Designing a minibinder against a Suppressor of fused-like domain-containing protein from Chloroflexota

Target sequence: MNPLEYLMPQPPFELSPDQQAECDALFASTPAGGWIDYRLATPKWQFLSYLCQSKNLVLHGSQNLTLDEVEPRKALDIRAFSAQEAIYATTDGIWVMYFAIVVRKKYSPLSLFNSCLNVRLSPEQILGPLYFFSITHSALVQNPWCNGAIYLLPRKNFEQEPPQHMLGAEIVFPHWISAQSAKPVAKLLVQPQDFPFLAQVHGHDDEKLTRLAAANPDGFPWPKALIV

Starting binder: MEERIERKMRRLYRKSVSDLEDGSFDLPSFGVVIVNDDDDDDDGSVNPNNPDDILKVIIFNVFIEYLLYVLIDRARS

Predicted structure:
């Protein structure tokens, strides 16, 4: 089985000095808290990832276009780190878009599963970023995508999710949280076509998945058979 | 080799389900992120009080761990 069919590598990402200068100029010309008038040939995800690195920012994606301030919210997660009342953000310009473009209320009930991580095998050998995206199949076939917003936030007061360890490798997540509200330094409108993995989002059958897993726990990896 | 990894993941799955039933639930996560929403009315996310939602989280988390295990093992062989 090829794990890269599901944990997909980042598309090529290299900005020339001229492209970096264009990103810097566009950001600098945007009024504080204002909408970025995006005019660059550079894909938006590369712009966002570059700004996180160069301006010490984090990104919050939302279907809500009207946030003047991003506030801590309680997450529905079973992990202690992700169950806190916090702002959840990322430094990854691709991963953030998944949260920005999904129309959740219209297709309830639905579930979203996703991953964005780097595998550090040694100080010199990193695999990633790697991405996984899945959504309830019945929602996927009805086109659950719409325009959304990316809020660019100061990284101040954010802490990164601690790494995990596996087989002597370190698994590092570009996932950041803050217990304090944050005012956006800029905002960016994104469309579903800005998301590079739109056509590679998997559909899963929620009911069939849990039923088959309960009936045949020895049949692993059953999610592969149920993810289209 | 993949048979050994699969057996390990089946054991992890059984243990995770057992921990859920016992109320001692603490999953290591390799990237199953439950999505927050800025809208107070949004209930499209995983419900931690619904066992079927939690079971799905376990299944995907074990699947991601399986993929990572295979990836790391191949990179080192």

All structures and outcomes here are computed, not measured, and real binding may differ.

1. The first trial, p.Ser29Val/p.Phe60Trp/p.Leu68Phe, scores far below the starting design and is dropped. Valine at binder position 29 gives up a hydrogen bond to target Arg79. On the binder's second helix, Trp60 extends to target Pro223 and Ile227, while Phe68 trades target Met166 for Val119 and Leu130. The bulkier rings may crowd this hydrophobic surface, but no single swap can be blamed.

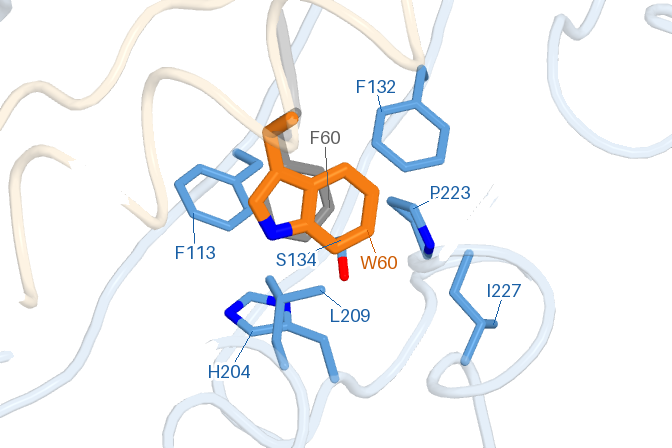
The p.Phe60Trp swap among target Phe113, Phe132, Pro223 and Ile227, with the old side chain gray, the new one orange and the target blue. Only one of the repeated predictions is pictured each time, with dashes for its possible hydrogen bonds; only those that persist from model to model count as bonds in the text.

2. With p.Glu65His/p.Leu67Pro/p.Leu68Arg, binding is predicted to be much weaker, and the start is kept. The variant cannot be placed reliably on the target. Originally, binder Glu65 lies against target Met166, Leu67 against Pro3, Tyr6 and Leu7, and Leu68 against Leu7 and Leu117. Proline probably disrupts the helix, and arginine would bring charge into an oily patch.

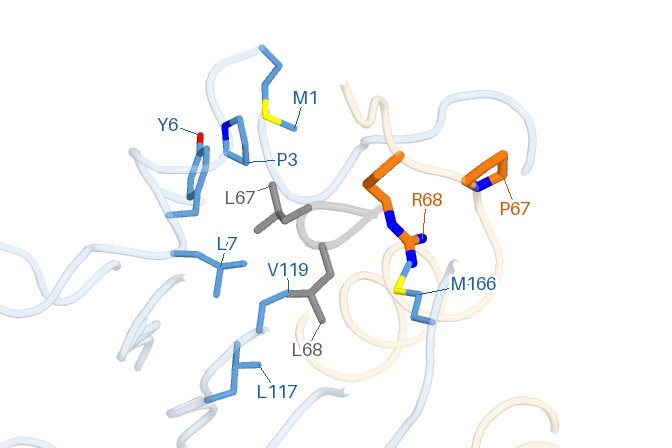
The p.Leu67Pro/p.Leu68Arg swaps, overlaid on the earlier pose, near target Pro3, Tyr6, Leu7 and Leu117.

3. The swaps p.Val35Ile/p.Asn36Val/p.Asp40Ser are expected to help, and this becomes the best design so far. The binder's strand appears to slide along the target. Position 35 leaves target Phe99 and Leu112, which binder Ile34 now covers. Binder Val36 pairs backbones with target Leu110, and Ser40 forms a backbone hydrogen bond with target Lys105. Valine favors strands, so better pairing is a plausible cause.

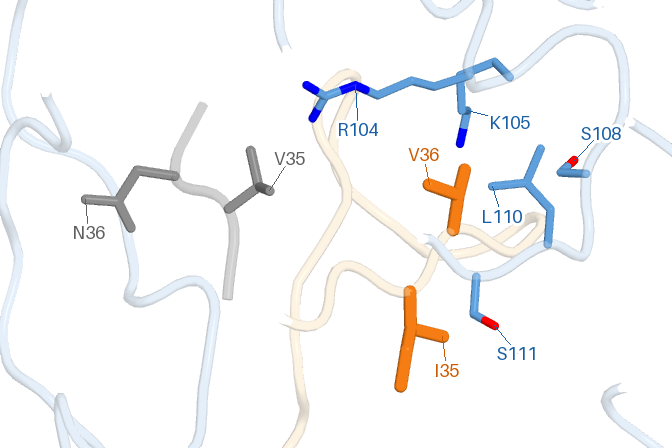
The p.Val35Ile/p.Asn36Val swaps near target Arg104, Lys105 and Leu110, with the old binder overlaid on the new pose.

4. Next, p.Phe25Tyr/p.Asp43Ala/p.Val62Ile scores about level with the best design so far and is not retained. Binder Tyr25 meets target Ile78 as phenylalanine did, and binder Ile62 only grazes target Phe220. In the binder's acidic loop, Ala43 loses the salt bridge to target Arg73 but keeps a backbone hydrogen bond with Arg104, suggesting that the bridge is dispensable here.

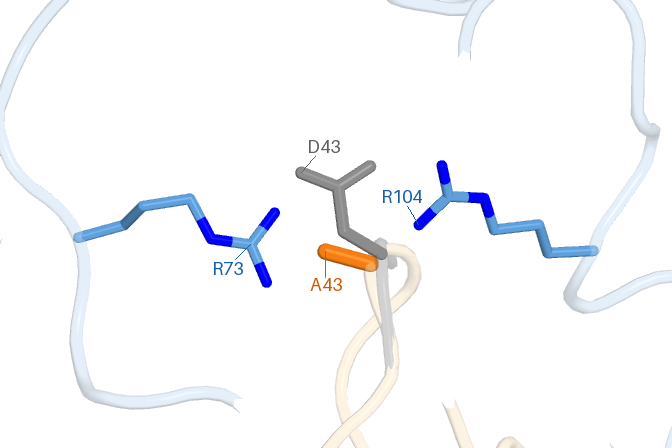
The p.Asp43Ala swap beside target Arg73 and Arg104.

5. Little change in affinity is predicted for p.Tyr13Phe/p.Ile34Leu/p.Gly44Ser, which is also set aside. Phe13, on the binder's first helix, stays against target Pro217 and Trp222 and adds Ala213. Binder Leu34 preserves the strand pairing with target Leu112. Binder Ser44 gains a hydrogen bond to target Arg104 while its neighbor Asp43 loses one, so gains and losses may cancel.

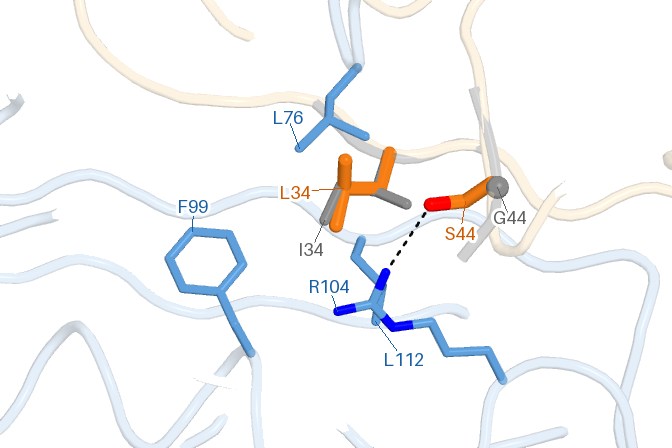
The p.Ile34Leu/p.Gly44Ser swaps with target Leu76, Phe99, Arg104 and Leu112.

6. The combination p.Arg14Tyr/p.Phe63Glu/p.Tyr69Gln is predicted to destabilize the complex severely and is discarded. No trustworthy bound arrangement emerges. The swaps remove binder Arg14, which forms a salt bridge with target Asp218, Phe63, which contacts target Tyr6 and Phe132, and Tyr69, which rests on target Leu167. A carboxylate among aromatic rings is probably costly, though its effect is not isolated.

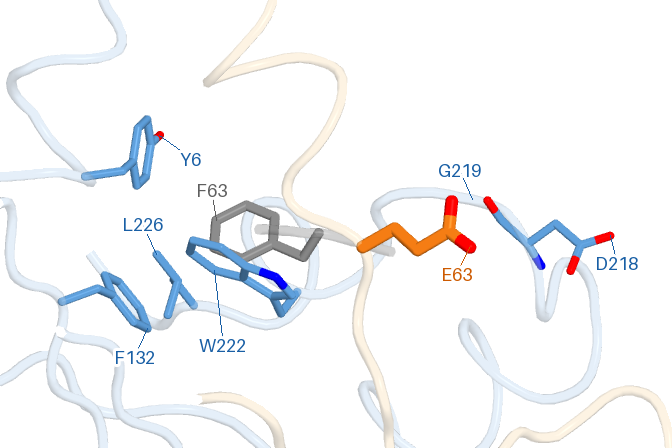
The p.Phe63Glu swap near target Tyr6, Phe132 and Trp222.

7. Tighter binding is predicted for p.Ser29Leu/p.Val32Asn/p.Asp38Glu, now the best design so far. In the loop before the binder's strand, Leu29 adds contact with target Ile78 and hydrogen-bonds to Arg79 through its backbone. Binder Asn32 keeps its backbone pairing with target Asn114, and its amide adds hydrogen bonds to Arg79 and Asn114, which suits these polar neighbors. Binder Glu38 gains a backbone hydrogen bond with target Lys105. Any of these may contribute.

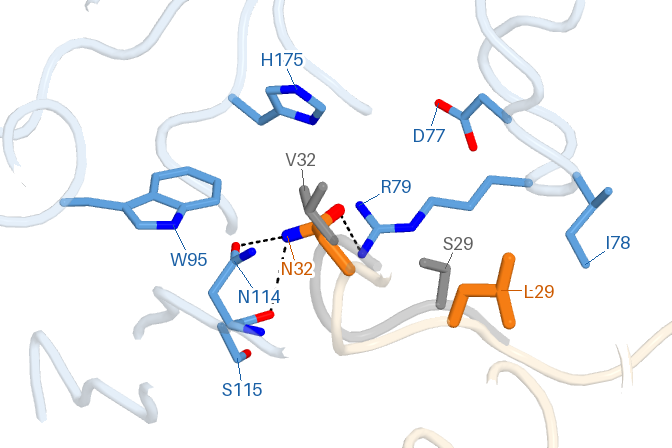
The p.Ser29Leu/p.Val32Asn swaps with target Ile78, Arg79 and Asn114.

8. The variant p.Asp43Glu/p.Ile54Met/p.Ile64Met scores above that design and replaces it. Binder Glu43 keeps the aspartate's contacts with target Arg73 and Arg104. On the second helix, binder Met54 reaches target Ile78, where isoleucine had no steady partner, and Met64 shifts from target Phe132 to Leu7 and Ser115. Long, flexible methionines may fill space that branched isoleucines cannot.

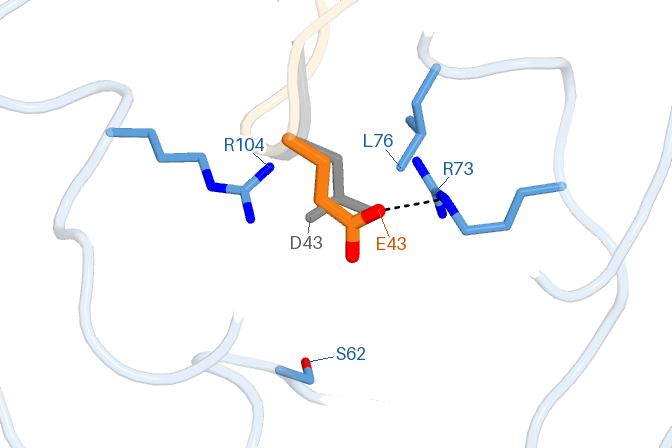
The p.Asp43Glu swap beside target Arg73 and Arg104.

9. The swaps p.Phe30Val/p.Val33Arg/p.Val62Leu are expected to hurt greatly and are not kept. Binder Phe30 lies across target Gln164, Met166 and Ile171, whereas valine merely brushes Ser115. In the strand, binder Arg33 leaves target Phe113 and forms a salt bridge with Glu161, but sits near the like charge of Arg79. Binder Leu62 loses target Phe220. The new ion pair seems a poor exchange for so much nonpolar contact.

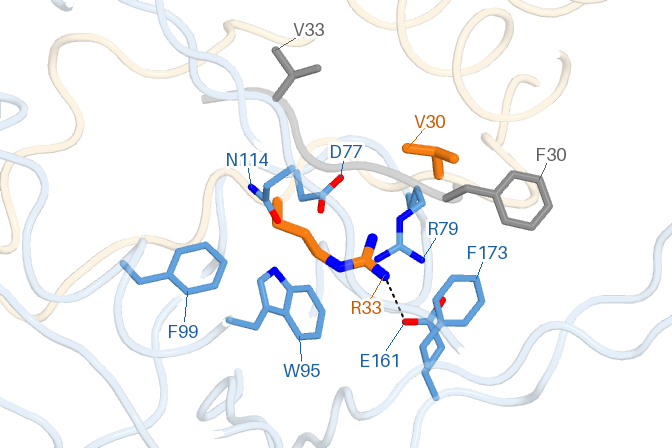
The p.Phe30Val/p.Val33Arg swaps near target Arg79, Trp95 and Glu161, with the old binder overlaid on the new pose.

10. For p.Glu2Ala/p.Glu6Asn/p.Val70Pro, predicted binding is essentially unchanged, and the best design so far stands. Binder Ala2 loses a hydrogen bond to the backbone of target Met1, and position 6 loses only a faint contact with target Phe220 and Pro221. Binder Pro70 touches target Pro3 as valine did. The contacts do not explain why this helix tolerates proline here.

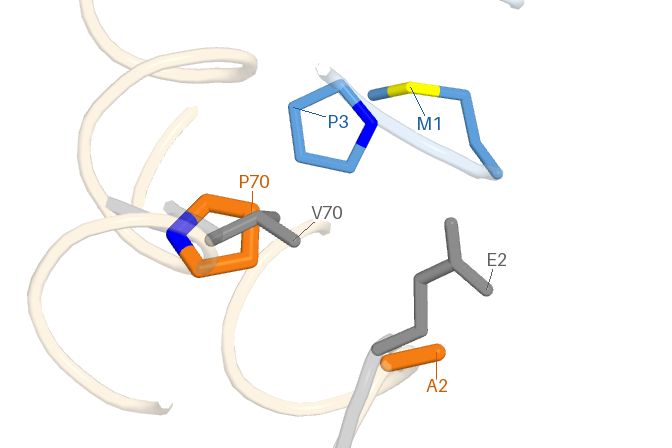
The p.Glu2Ala/p.Val70Pro swaps near target Met1 and Pro3.

11. Restoring starting residues with p.Leu29Ser/p.Ser40Asp/p.Glu43Asp is predicted to weaken binding, so the later residues stay. Binder Ser29 hydrogen-bonds to target Arg79 but no longer covers Ile78, while binder Asp40 keeps the backbone bond with target Lys105. Binder Asp41 and Asp43 both lack their salt bridges to target Arg73. Lost nonpolar contact and a looser loop could each matter.

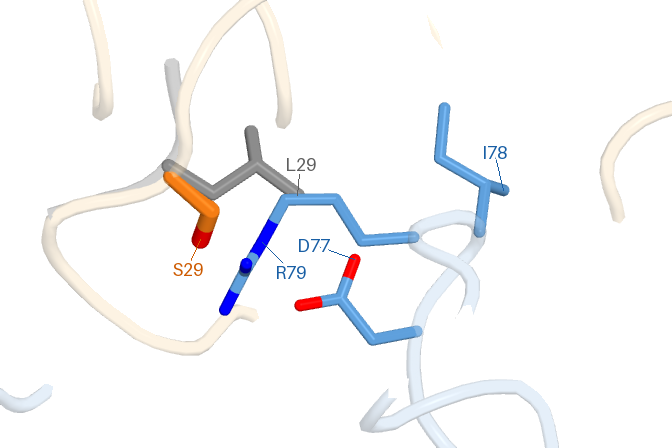
The p.Leu29Ser swap beside target Asp77, Ile78 and Arg79.

12. The trial p.Glu43Gln/p.Lys56Leu/p.Leu71Met scores much the same as the best design so far and is not carried forward. Binder Gln43 still lies against target Arg73 without a salt bridge, again suggesting that this charge is optional. On the second helix, binder Leu56 adds target Leu209, and Met71 adds target Leu7 and Leu130. These extra contacts bring no net predicted gain.

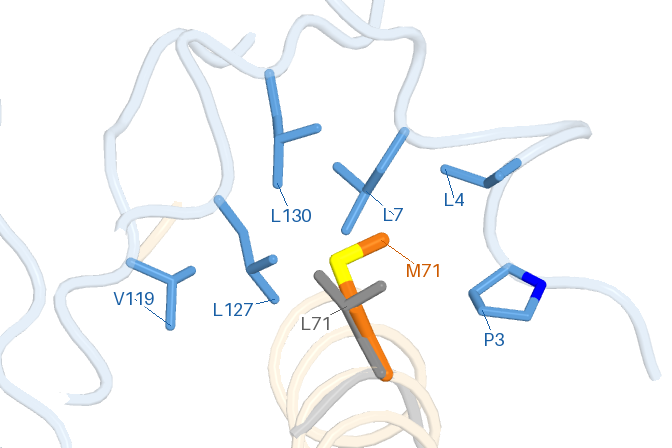
The p.Leu71Met swap among target Pro3, Leu7, Leu127 and Leu130.

13. With p.Ile35Phe/p.Val36Asp/p.Glu65Tyr, the complex is predicted to be less stable, and the variant is dropped. Binder Phe35 leans on target Ser111, and Tyr65 contacts target Met166 as glutamate did. Binder Asp36 keeps the pairing with target Leu110 and gains a salt bridge to Arg104, but the binder loop loses its bridges to target Arg73. Aspartate is a poor strand former, which may offset its favorable charge.

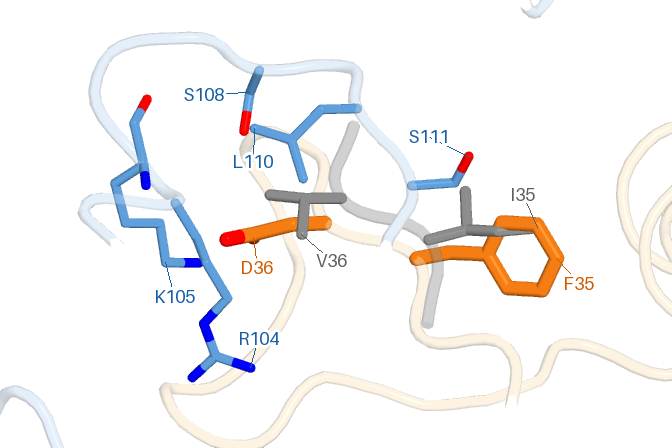
The p.Ile35Phe/p.Val36Asp swaps near target Arg104, Leu110 and Ser111.

14. The set p.Leu29Asp/p.Asn32Val/p.Glu43Asp scores below the best design so far and is rejected. Binder Asp29 leaves target Ile78 and Arg79 and lies near Glu161, where repulsion is likely. Binder Val32 keeps its backbone pairing with target Asn114 but cannot make the amide's hydrogen bonds. Binder Asp43 again loses target Arg73.

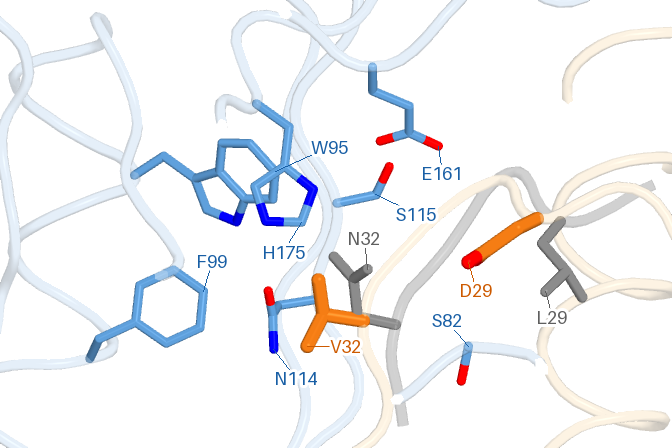
The p.Leu29Asp/p.Asn32Val swaps near target Asn114, Ser115 and Glu161.

15. Weaker binding is predicted for p.Leu29Met/p.Val62Tyr/p.Arg76Met, which is not adopted. Binder Met29 keeps target Arg79 but loses Ile78, and Tyr62 meets target Phe220 as valine did. At the end of the second helix, binder Arg76 hydrogen-bonds to the backbone of target Leu121 and Leu167, whereas methionine offers only nonpolar contact with Leu121 and Ala169. The losses at either position 29 or 76 could account for the result.

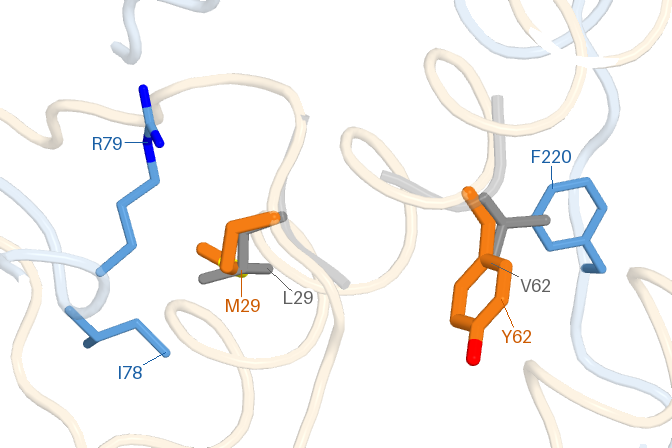
The p.Leu29Met/p.Val62Tyr swaps with target Ile78, Arg79 and Phe220.

The best design overall comes from trial 8 and carries the swaps of trials 3, 7 and 8. It scores far above the start, and its interface is modelled with confidence.

Final binder: MEERIERKMRRLYRKSVSDLEDGSFDLPLFGNVIIVDEDSDDEGSVNPNNPDDMLKVIIFNVFMEYLLYVLIDRARS

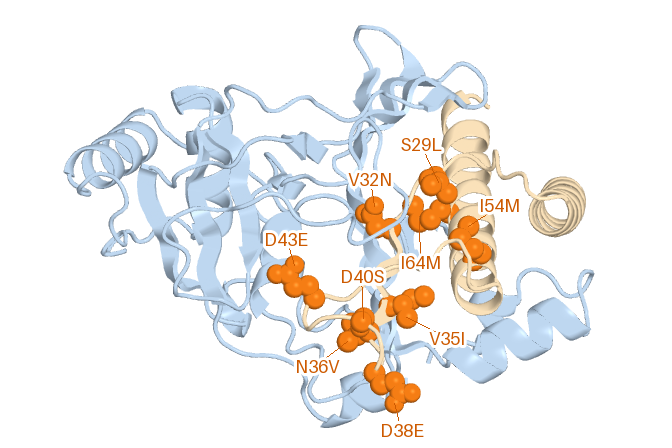
The final complex, with the target pale blue, the binder pale orange and the side chains that differ from the start as orange spheres.

The predictions favor a hydrophobic helix alongside a paired strand, although swaps made in groups leave each residue's share uncertain. On the binder's second helix, Phe60, Phe63, Met64, Leu67 and Leu68 cover target Tyr6, Leu7, Phe113, Leu117 and Phe132. Met54 reaches target Ile78, and Arg76 bonds to the target backbone. The first helix adds Tyr13 against target Pro217 and Arg14 opposite target Asp218.

Along the strand, the favored pattern is a polar amide at binder position 32 and aliphatic residues at 33, 34 and 36, with the backbone pairing to target Asn114, Leu112 and Leu110. Just before it, the predictions favor leucine at binder position 29, against target Ile78 and Arg79, and an aromatic ring at 30, against target Met166 and Ile171. Binder positions 2, 6, 25 and 70 appear more forgiving.

The predictions disfavor variants that put charge at binder positions 29, 33, 36, 63 or 68, shrink Phe30, enlarge positions 60 and 68 together, or place proline at 67. A new salt bridge does not appear to repay lost hydrophobic contact.